Client: My target is an acyl carrier protein from Streptomyces, and my binder is a nanobody.

Target sequence: MPSSAAVIERDLLQFLETVARESVRGPDDDLFAGGYLNSLGALELVAFLEGQYGIAVEVEDLDLDNFRSVTRIVDFVLAKRSAREQGGAPGAAAAAPGGGGR

Starting nanobody: EVQLVESGGGLVQPGGSLRLSCAASGFGNTDDDDSWVRQAPGKGLEWIGRIDDDGDTDYNPSLKSLVTISRDNSKNTLYLQMNSLRAEDTATYYCAKEVIFYDDSGRQYSFLIYWGQGTTVTVSS

Backbone model:
């Protein structure tokens, strides 16, 4: 099975500990205001997510709310992976009833 | 309305030089930091560097010898000078503006909120 939410969270906590040199206190903690990530760290995180989970992160995805906490990043990865596994861009599939992945 | 528009991309030979521009409009009396970021085909986003409101620059160490960032405040225009270009420098180049935020404790943080459409540089013989 592809990585579950729990596996993604574990991988993220490990990555963040490496980048920030400290452990994130909780999955909903603000990673930017808390000092765990800055703009450069966010771009490194994006590269990590793309390589680890095979997703494509676009400039349009670079919304602070997508990356503000571990929980939000997990949800973002799951959403991007689901869209990629359906074979289409999320916007292209949004209107179709179960017409799926085309 | 805030707008960033990159220009100056195109085809250049290996070893060549190229200067990219980023015209900003819709910004009031802000002294925001400006960044250049690139994305090679099939690759992730790579931060190139930034320039602050005092004109001080900070660069990605791996690109530092190849690039120079400058800004002309009278034209509200950001520049990226690239030299000794190689095939791996083929990418879409974006300018972005960093917005500064403060939390309730007064801790400062930032994120690249405003992005241009990008300009494509192809390094090929």
């Amino acid at each position: 099975m592809p990585s579950s939410a729990a596996v993604i969270e574990r991988d993220l906590l490990q990555f963040l500990e490496t980048v920030a040199r400290e452990s994130v206190r909780g999955p909903d903690d603000d990673l930017f205001a808390g000092g765990y990530l800055n703009s450069l760290g966010a771009l490194e995180l994006v590269a990590f997510l793309e390589g680890q989970y095979g997703i494509a992160v676009e400039v349009e995805d670079l919304d602070l709310d997508n990356f503000r906490s571990v929980t939000r990043i997990v949800d973002f990865v799951l959403a991007k992976r689901s869209a990629r596994e359906q074979g289409g861009a999320p916007g292209a599939a949004a209107a179709a009833p179960g017409g799926g992945g085309r | 309305e805030v707008q960033l528009v990159e220009s100056g991309g195109g085809l250049v030979q290996p070893g060549g030089s190229l200067r990219l521009s980023c015209a900003a409009s819709g910004f009031g009396n802000t002294d925001d930091d400006d960044s250049w970021v690139r994305q090679a085909p099939g690759k992730g986003l790579e931060w190139i560097g930034r320039i602050d409101d005092d004109g001080d620059t900070d660069y990605n160490p791996s690109l530092k010898s190849l690039v120079t960032i400058s800004r002309d405040n009278s034209k509200n225009t950001l520049y990226l000078q690239m030299n000794s270009l190689r095939a791996e420098d083929t990418a879409t180049y974006y300018c972005a503006k960093e917005v500064i935020f403060y939390d309730d404790s007064g801790r400062q943080y930032s994120f690249l909120i405003y992005w241009g459409q990008g300009t494509t540089v192809t390094v090929s013989s």

What is the site like?

Consultant: It is mostly helical. The target offers nonpolar Phe32, Ala33, Leu40, Ala42, Leu43, Val59, Leu62 and Leu64, alongside polar Ser39, Asp63 and Arg68. The nanobody meets it with CDR3 and part of its framework. Numbering runs sequentially along each chain, with no antibody scheme. All structures and binding outcomes here come from computation, not measurement.

Client: Take asparagine in place of binder Asp103, which rests against target Ala33, and glutamate in place of Ser105, which has no steady contact. Do these mutations compromise predicted recognition?

Consultant: No, predicted recognition improves, and this variant becomes the incumbent, the design to beat. Asn103 adds a hydrogen bond to the target's Ala33 backbone, while binder Tyr109 loses one to target Arg68. An amide can donate a hydrogen bond where a carboxylate cannot, which may explain the gain, though Glu105 could contribute.

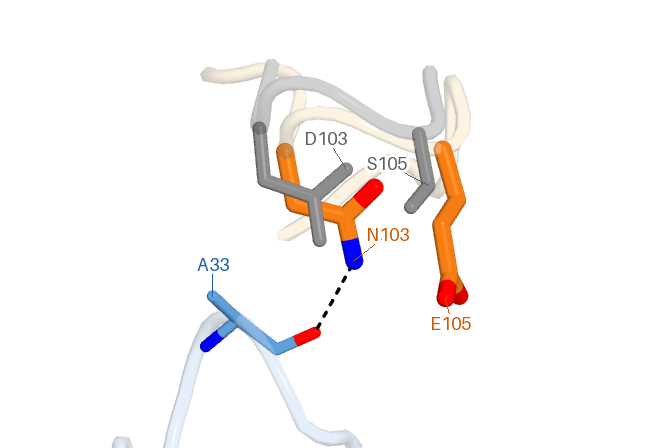
Asparagine replaces Asp103 and glutamate replaces Ser105, with old side chains gray, new ones orange and target Ala33 blue. Throughout, dashed lines are the polar contacts of just the one model drawn; the discussion ignores those that don't recur across predictions.

Client: Consider threonine in place of Asn103, and glycine in place of both Arg107, which lies against target Gly34, and Ser110, which grazes target Phe32 and Ser39. Is predicted binding poorer, as my colleague thinks?

Consultant: No, predicted binding is comparable, so the incumbent stays. Thr103 touches target Ala33 without the hydrogen bond, and Gly107 loses contact. Binder Tyr109 regains its bond to target Arg68, perhaps compensating.

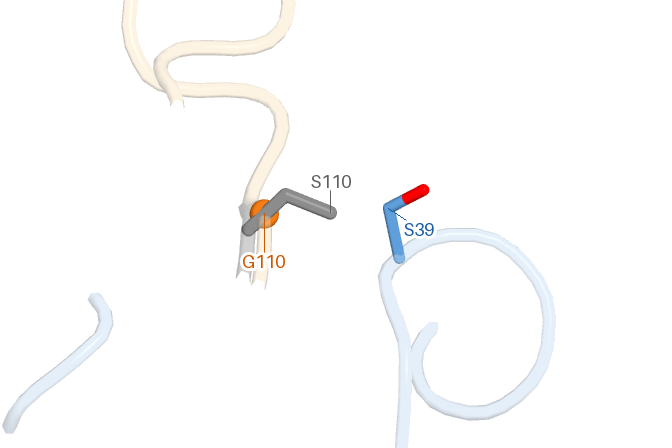
Glycine replaces Ser110, shown with target Ser39.

Client: With glutamine in place of Arg107, by target Gly34, and isoleucine in place of Tyr109, which covers target Phe32 and Ala33, is less affinity retained?

Consultant: Yes, far less is predicted. No reliable binding arrangement emerges, so there are no contacts to read. Since the previous variant tolerates losing Arg107, I suspect the missing aromatic ring at 109.

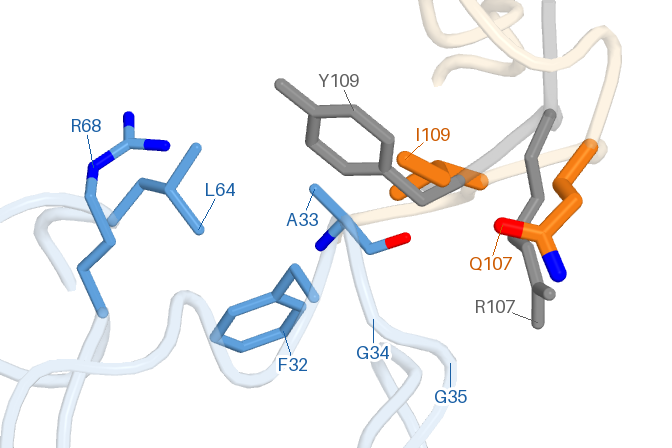
Isoleucine replaces Tyr109 and glutamine replaces Arg107, with target Phe32, Ala33 and Gly34.

Client: How does a variant fare with phenylalanine in place of Leu112, which touches target Leu43, plus glutamate in place of Asp58 and aspartate in place of Ile113, neither in steady contact?

Consultant: It fares better in the predictions, and all three mutations join the incumbent. Phe112 spans target Ser39, Leu40 and Leu43, while the other two still lack steady contacts. The broader ring plausibly covers this helix more fully, although its effect is not isolated.

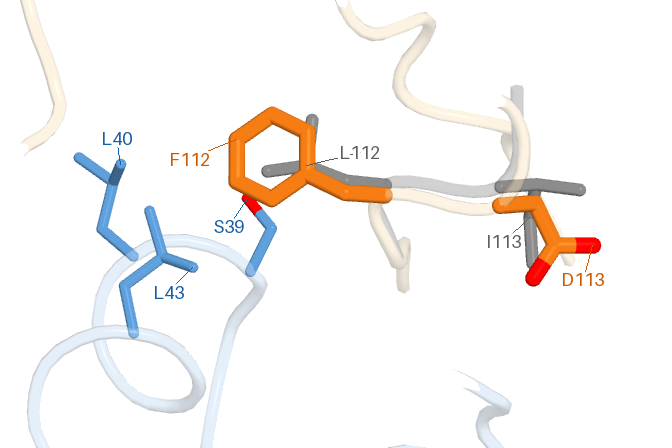
Phenylalanine replaces Leu112 and aspartate replaces Ile113, with target Ser39, Leu40 and Leu43.

Client: Binder Ser110 brushes target Phe32, Asn38 and Ser39, while Phe111 nestles among target Phe32, Ala42, Leu62, Asp63 and Leu64. Classify isoleucine in place of Ser110 with tyrosine in place of Phe111: affinity-enhancing, affinity-reducing or neutral?

Consultant: Strongly affinity-reducing, by prediction, and the complex cannot be modelled with confidence. Burying a hydroxyl in that largely nonpolar pocket may be costly, or branched isoleucine may crowd the loop.

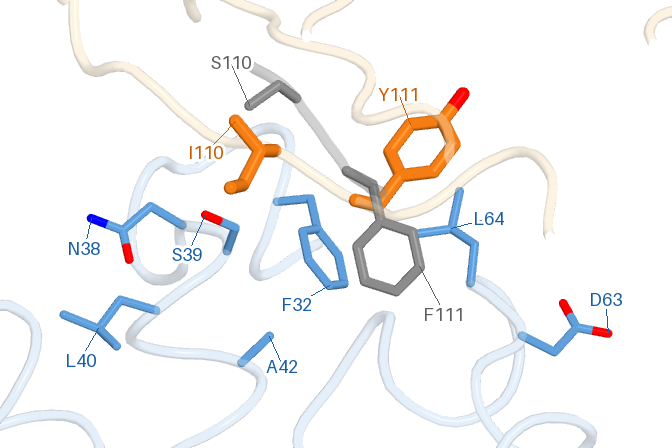
Tyrosine replaces Phe111 and isoleucine replaces Ser110, with target Phe32, Ser39, Ala42 and Leu64.

Client: At those same contacts, would glutamine in place of Ser110 and lysine in place of Phe111 make binding worse or better?

Consultant: Far worse, the predictions say, again without a trustworthy structure. Lysine would put a charge where the ring meets nonpolar side chains, a likely penalty, though a larger residue at 110 could also hurt.

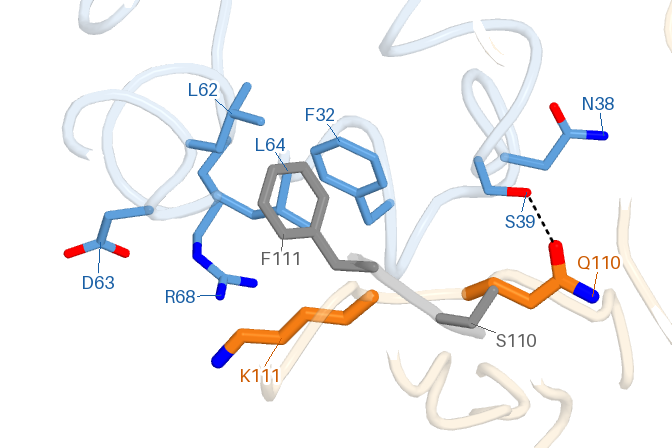
Lysine replaces Phe111 and glutamine replaces Ser110, with target Phe32, Leu62, Asp63 and Leu64.

Client: Binder Glu98 touches and hydrogen-bonds to target Ser39, and Tyr109 lies on target Phe32 and Ala33. Does aspartate in place of Glu98, with tryptophan in place of Tyr109, compromise recognition?

Consultant: No, modelled recognition is essentially unaffected, and the incumbent stays. Asp98 keeps the hydrogen bond. Trp109 keeps both contacts and reaches target Leu64, which binder Phe101 relinquishes. Conserving an acid and an aromatic ring seems to preserve their roles.

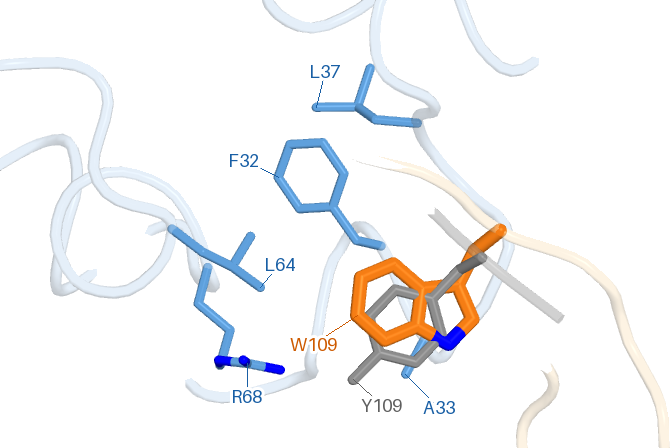
Tryptophan replaces Tyr109, with target Phe32, Ala33 and Leu64.

Client: My colleague expects poorer binding with tyrosine in place of Phe101, which leans on target Leu64, and arginine in place of Gln108, which has no steady partner. Is that so?

Consultant: No, it is predicted to bind more strongly, and both mutations enter the incumbent. Tyr101 still meets target Leu64 and Arg108 finds no steady partner, so the contacts leave the gain unexplained.

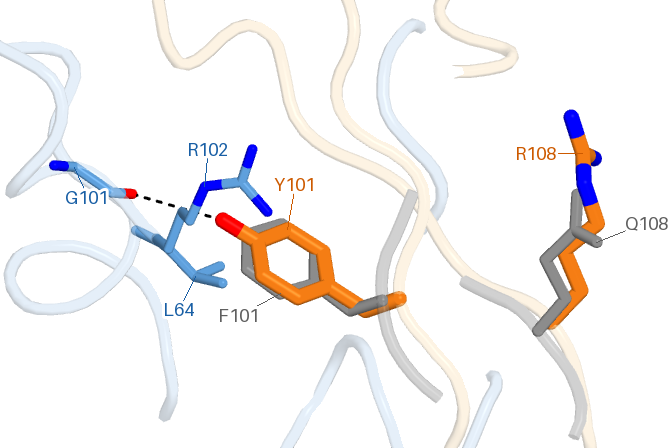
Tyrosine replaces Phe101 and arginine replaces Gln108, with the old binder overlaid on the new pose and target Leu64, Gly101 and Arg102 drawn.

Client: Is less affinity retained with phenylalanine back in place of Tyr101, on target Leu64, and leucine back in place of Phe112, on target Ser39, Leu40 and Leu43?

Consultant: Yes, computed affinity is far lower. Phe101 keeps its contact, but Leu112 reaches only target Leu43. Other contacts rearrange, with binder Phe111 losing target Ala42 and binder Tyr94 losing target Val59. Reduced coverage at 112 is a plausible cause, though the lost hydroxyl at 101 may matter too.

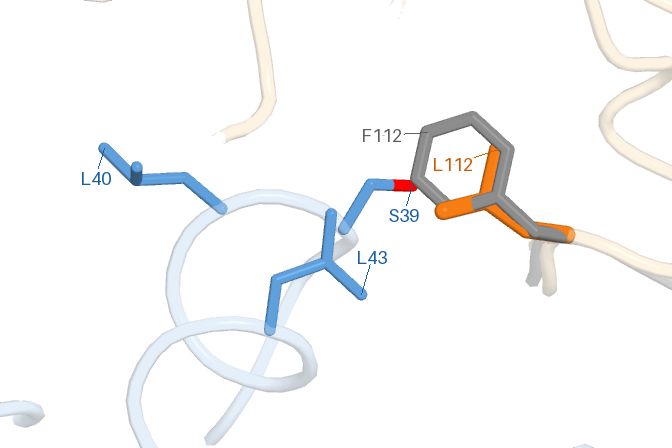
Leucine replaces Phe112, with target Ser39, Leu40 and Leu43.

Client: Take tyrosine in place of CDR2's Arg50, which grazes target Ser39 and Leu40, arginine in place of Glu98, and histidine in place of Asn103. Those last two hydrogen-bond to target Ser39 and Ala33, respectively. How does this variant fare?

Consultant: Far worse, as modelled. Tyr50 has no steady contact, and His103 touches target Ala33 without the backbone bond. Arg98 still bonds to target Ser39, so keeping that bond is not enough. The charge reversal or either accompanying mutation could be responsible.

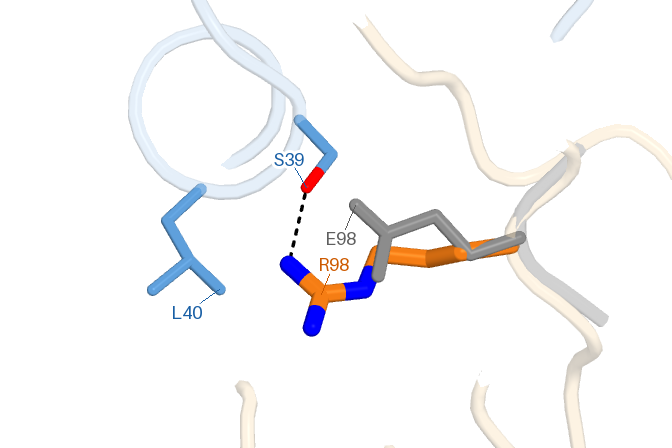
Arginine replaces Glu98, with target Ser39 and Leu40.

Client: How would you classify arginine in place of Glu98, the partner of target Ser39, with threonine in place of Phe112, which covers that same helix?

Consultant: As sharply reducing predicted affinity. The nanobody sits differently, with Arg98 only skimming target Val19, Asn38, Leu40, Gly41 and Glu44, and Thr112 holding no steady contact. Together the mutations probably undo the hold around target Ser39.

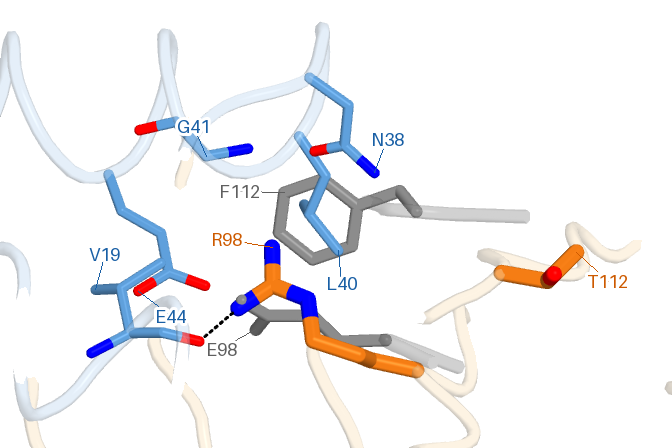
Arginine replaces Glu98 and threonine replaces Phe112, with the old binder overlaid on the new pose and target Val19, Asn38, Leu40 and Glu44 drawn.

Client: Suppose serine in place of CDR1's Asn29, which lacks steady contact, glycine in place of Tyr101, on target Leu64, and tryptophan in place of Phe111, in the pocket by target Phe32. Worse or better?

Consultant: Binding is expected to be far worse. Trp111 keeps the pocket contacts, adding target Phe67 and a hydrogen bond to the target's Leu62 backbone, but binder Gly101 loses contact. Glycine may loosen the loop, or tryptophan may strain the fit. Extra contacts need not mean a better design.

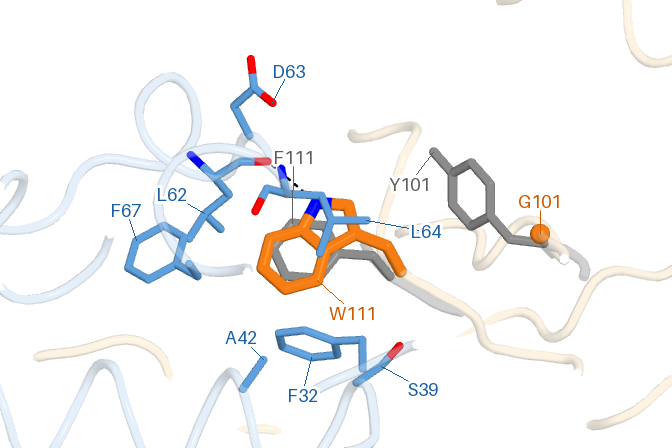
Tryptophan replaces Phe111 and glycine replaces Tyr101, with target Phe32, Leu62, Leu64 and Phe67.

Client: Does recognition suffer with tryptophan in place of both Tyr109 and Phe111, which share target Phe32, and serine in place of Phe112, on target Ser39, Leu40 and Leu43?

Consultant: Yes, predicted recognition is severely compromised, and the nanobody shifts. Trp109 leaves target Ala33 and bonds to target Ser39, Trp111 loses target Asp63 and Leu64, and Ser112 merely brushes target Leu62. Enlarging two rings while removing a third likely spoils the loop's fit.

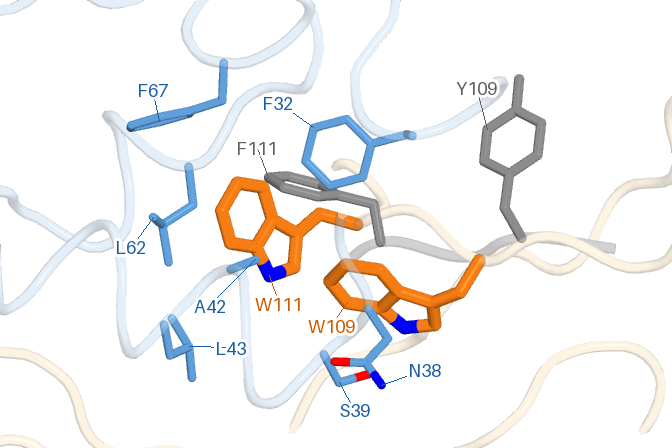
Tryptophans replace Phe111 and Tyr109, with target Phe32, Ser39, Ala42 and Leu62.

Client: Consider threonine in place of CDR1's Gly28, which has no steady contact, and glycine in place of Asp113, which grazes target Leu64. Is my colleague right to expect poorer binding?

Consultant: No, computed binding is comparable, and the incumbent remains. Neither new residue holds a contact. The nanobody shifts, and added framework contacts from Leu45 and Trp47 may offset those lost by binder Glu98, Phe111 and Phe112.

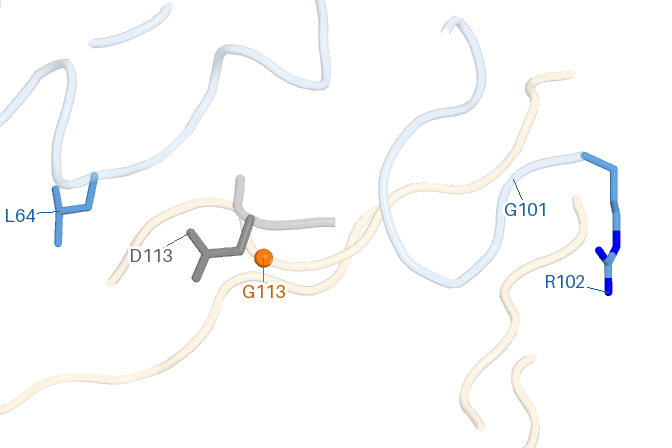
Glycine replaces Asp113, with target Leu64, Gly101 and Arg102.

Client: Is less affinity retained with leucine in place of Phe111, in the target's pocket, and isoleucine in place of Phe112, across the target's Leu40 and Leu43?

Consultant: Yes, much less is predicted, with no dependable placement of the nanobody. Both replacements are hydrophobic, which suggests that ring size or flatness matters at one or both positions.

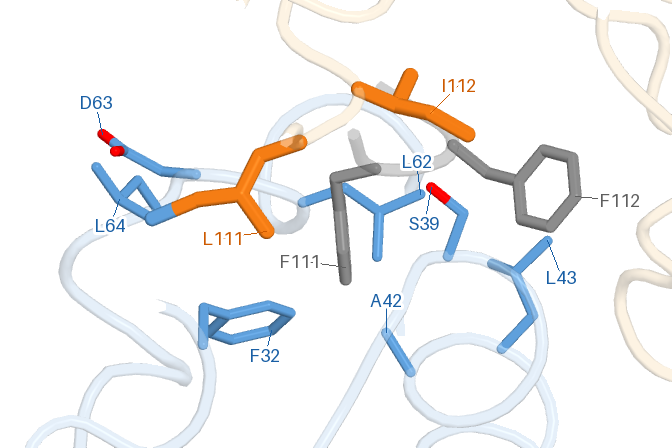
Leucine replaces Phe111 and isoleucine replaces Phe112, with target Phe32, Leu43, Leu62 and Leu64.

Client: How does leucine in place of the pocket residue Phe111 fare alongside glycine in place of Ser110, which skims target Phe32 and Ser39?

Consultant: Far worse than the incumbent, by prediction. Leu111 touches target Phe32, Ser39, Asp63 and Leu64 but misses Ala42 and Leu62, and binder Phe112 loses target Leu40. Since an earlier variant tolerates Gly110, an underfilled pocket is the likelier cause.

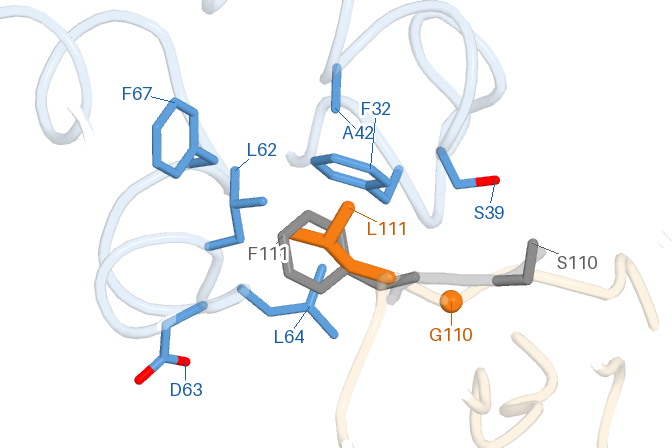
Leucine replaces Phe111 and glycine replaces Ser110, with target Phe32, Ser39, Ala42 and Leu62.

Client: Classify tryptophan in place of Phe111, in that pocket, with leucine in place of Phe112, on target Ser39, Leu40 and Leu43.

Consultant: Affinity-reducing, according to the predictions. Trp111 again adds target Phe67 and the bond to the target's Leu62 backbone, while Leu112 only grazes target Leu43 and Leu62. Whatever tryptophan offers apparently fails to make up for the thinner packing beside it.

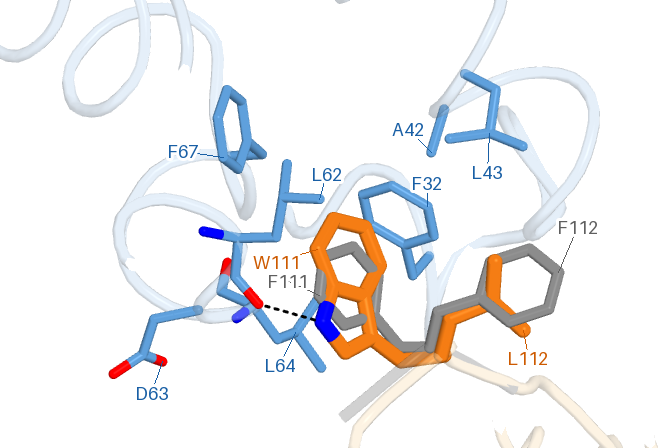
Tryptophan replaces Phe111 and leucine replaces Phe112, with target Phe32, Leu43, Leu62 and Phe67.

Client: Which design is best overall?

Consultant: The incumbent carrying Glu58, Tyr101, Asn103, Glu105, Arg108, Phe112 and Asp113. Its predicted binding is far better than the starting nanobody's, and its interface is modelled with confidence.

Its sequence is: EVQLVESGGGLVQPGGSLRLSCAASGFGNTDDDDSWVRQAPGKGLEWIGRIDDDGDTEYNPSLKSLVTISRDNSKNTLYLQMNSLRAEDTATYYCAKEVIYYNDEGRRYSFFDYWGQGTTVTVSS

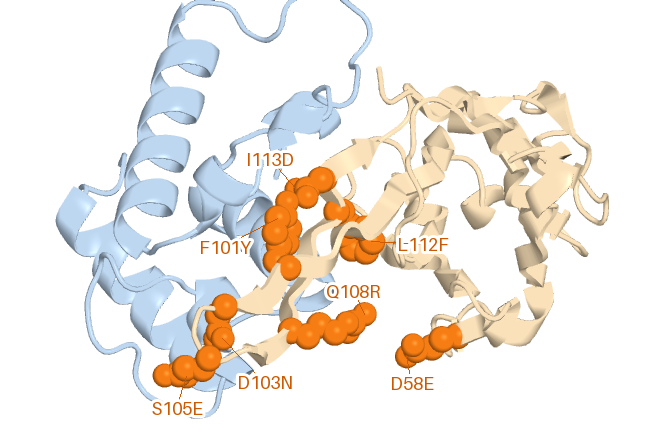
The whole final complex shows the target in pale blue and the binder in pale orange, with side chains that differ from the start as orange spheres.

Client: What does this target want from a binder?

Consultant: The predictions favor an aromatic CDR3 spread over the target's nonpolar surface. Binder Phe111 fills the pocket formed by target Phe32, Ala42 and Leu62 through Leu64, and binder Phe112 covers target Ser39, Leu40 and Leu43. Tyrosine at 101 meets target Leu64, while tyrosine, or apparently tryptophan, at 109 covers target Phe32 and Ala33.

Around those rings, they favor an acid at binder position 98 bonding to target Ser39, asparagine at 103 bonding to the target's Ala33 backbone, though that bond seems dispensable, and a small residue at 110. The binder's framework residues Leu45, Trp47, Tyr94 and Trp115 complete the interface, but no variant tests them.

They disfavor variants that replace Phe111, shrink Phe112, remove the ring at 101 or 109, or put arginine at 98. Every variant combines mutations, so each of these single-position preferences is an inference.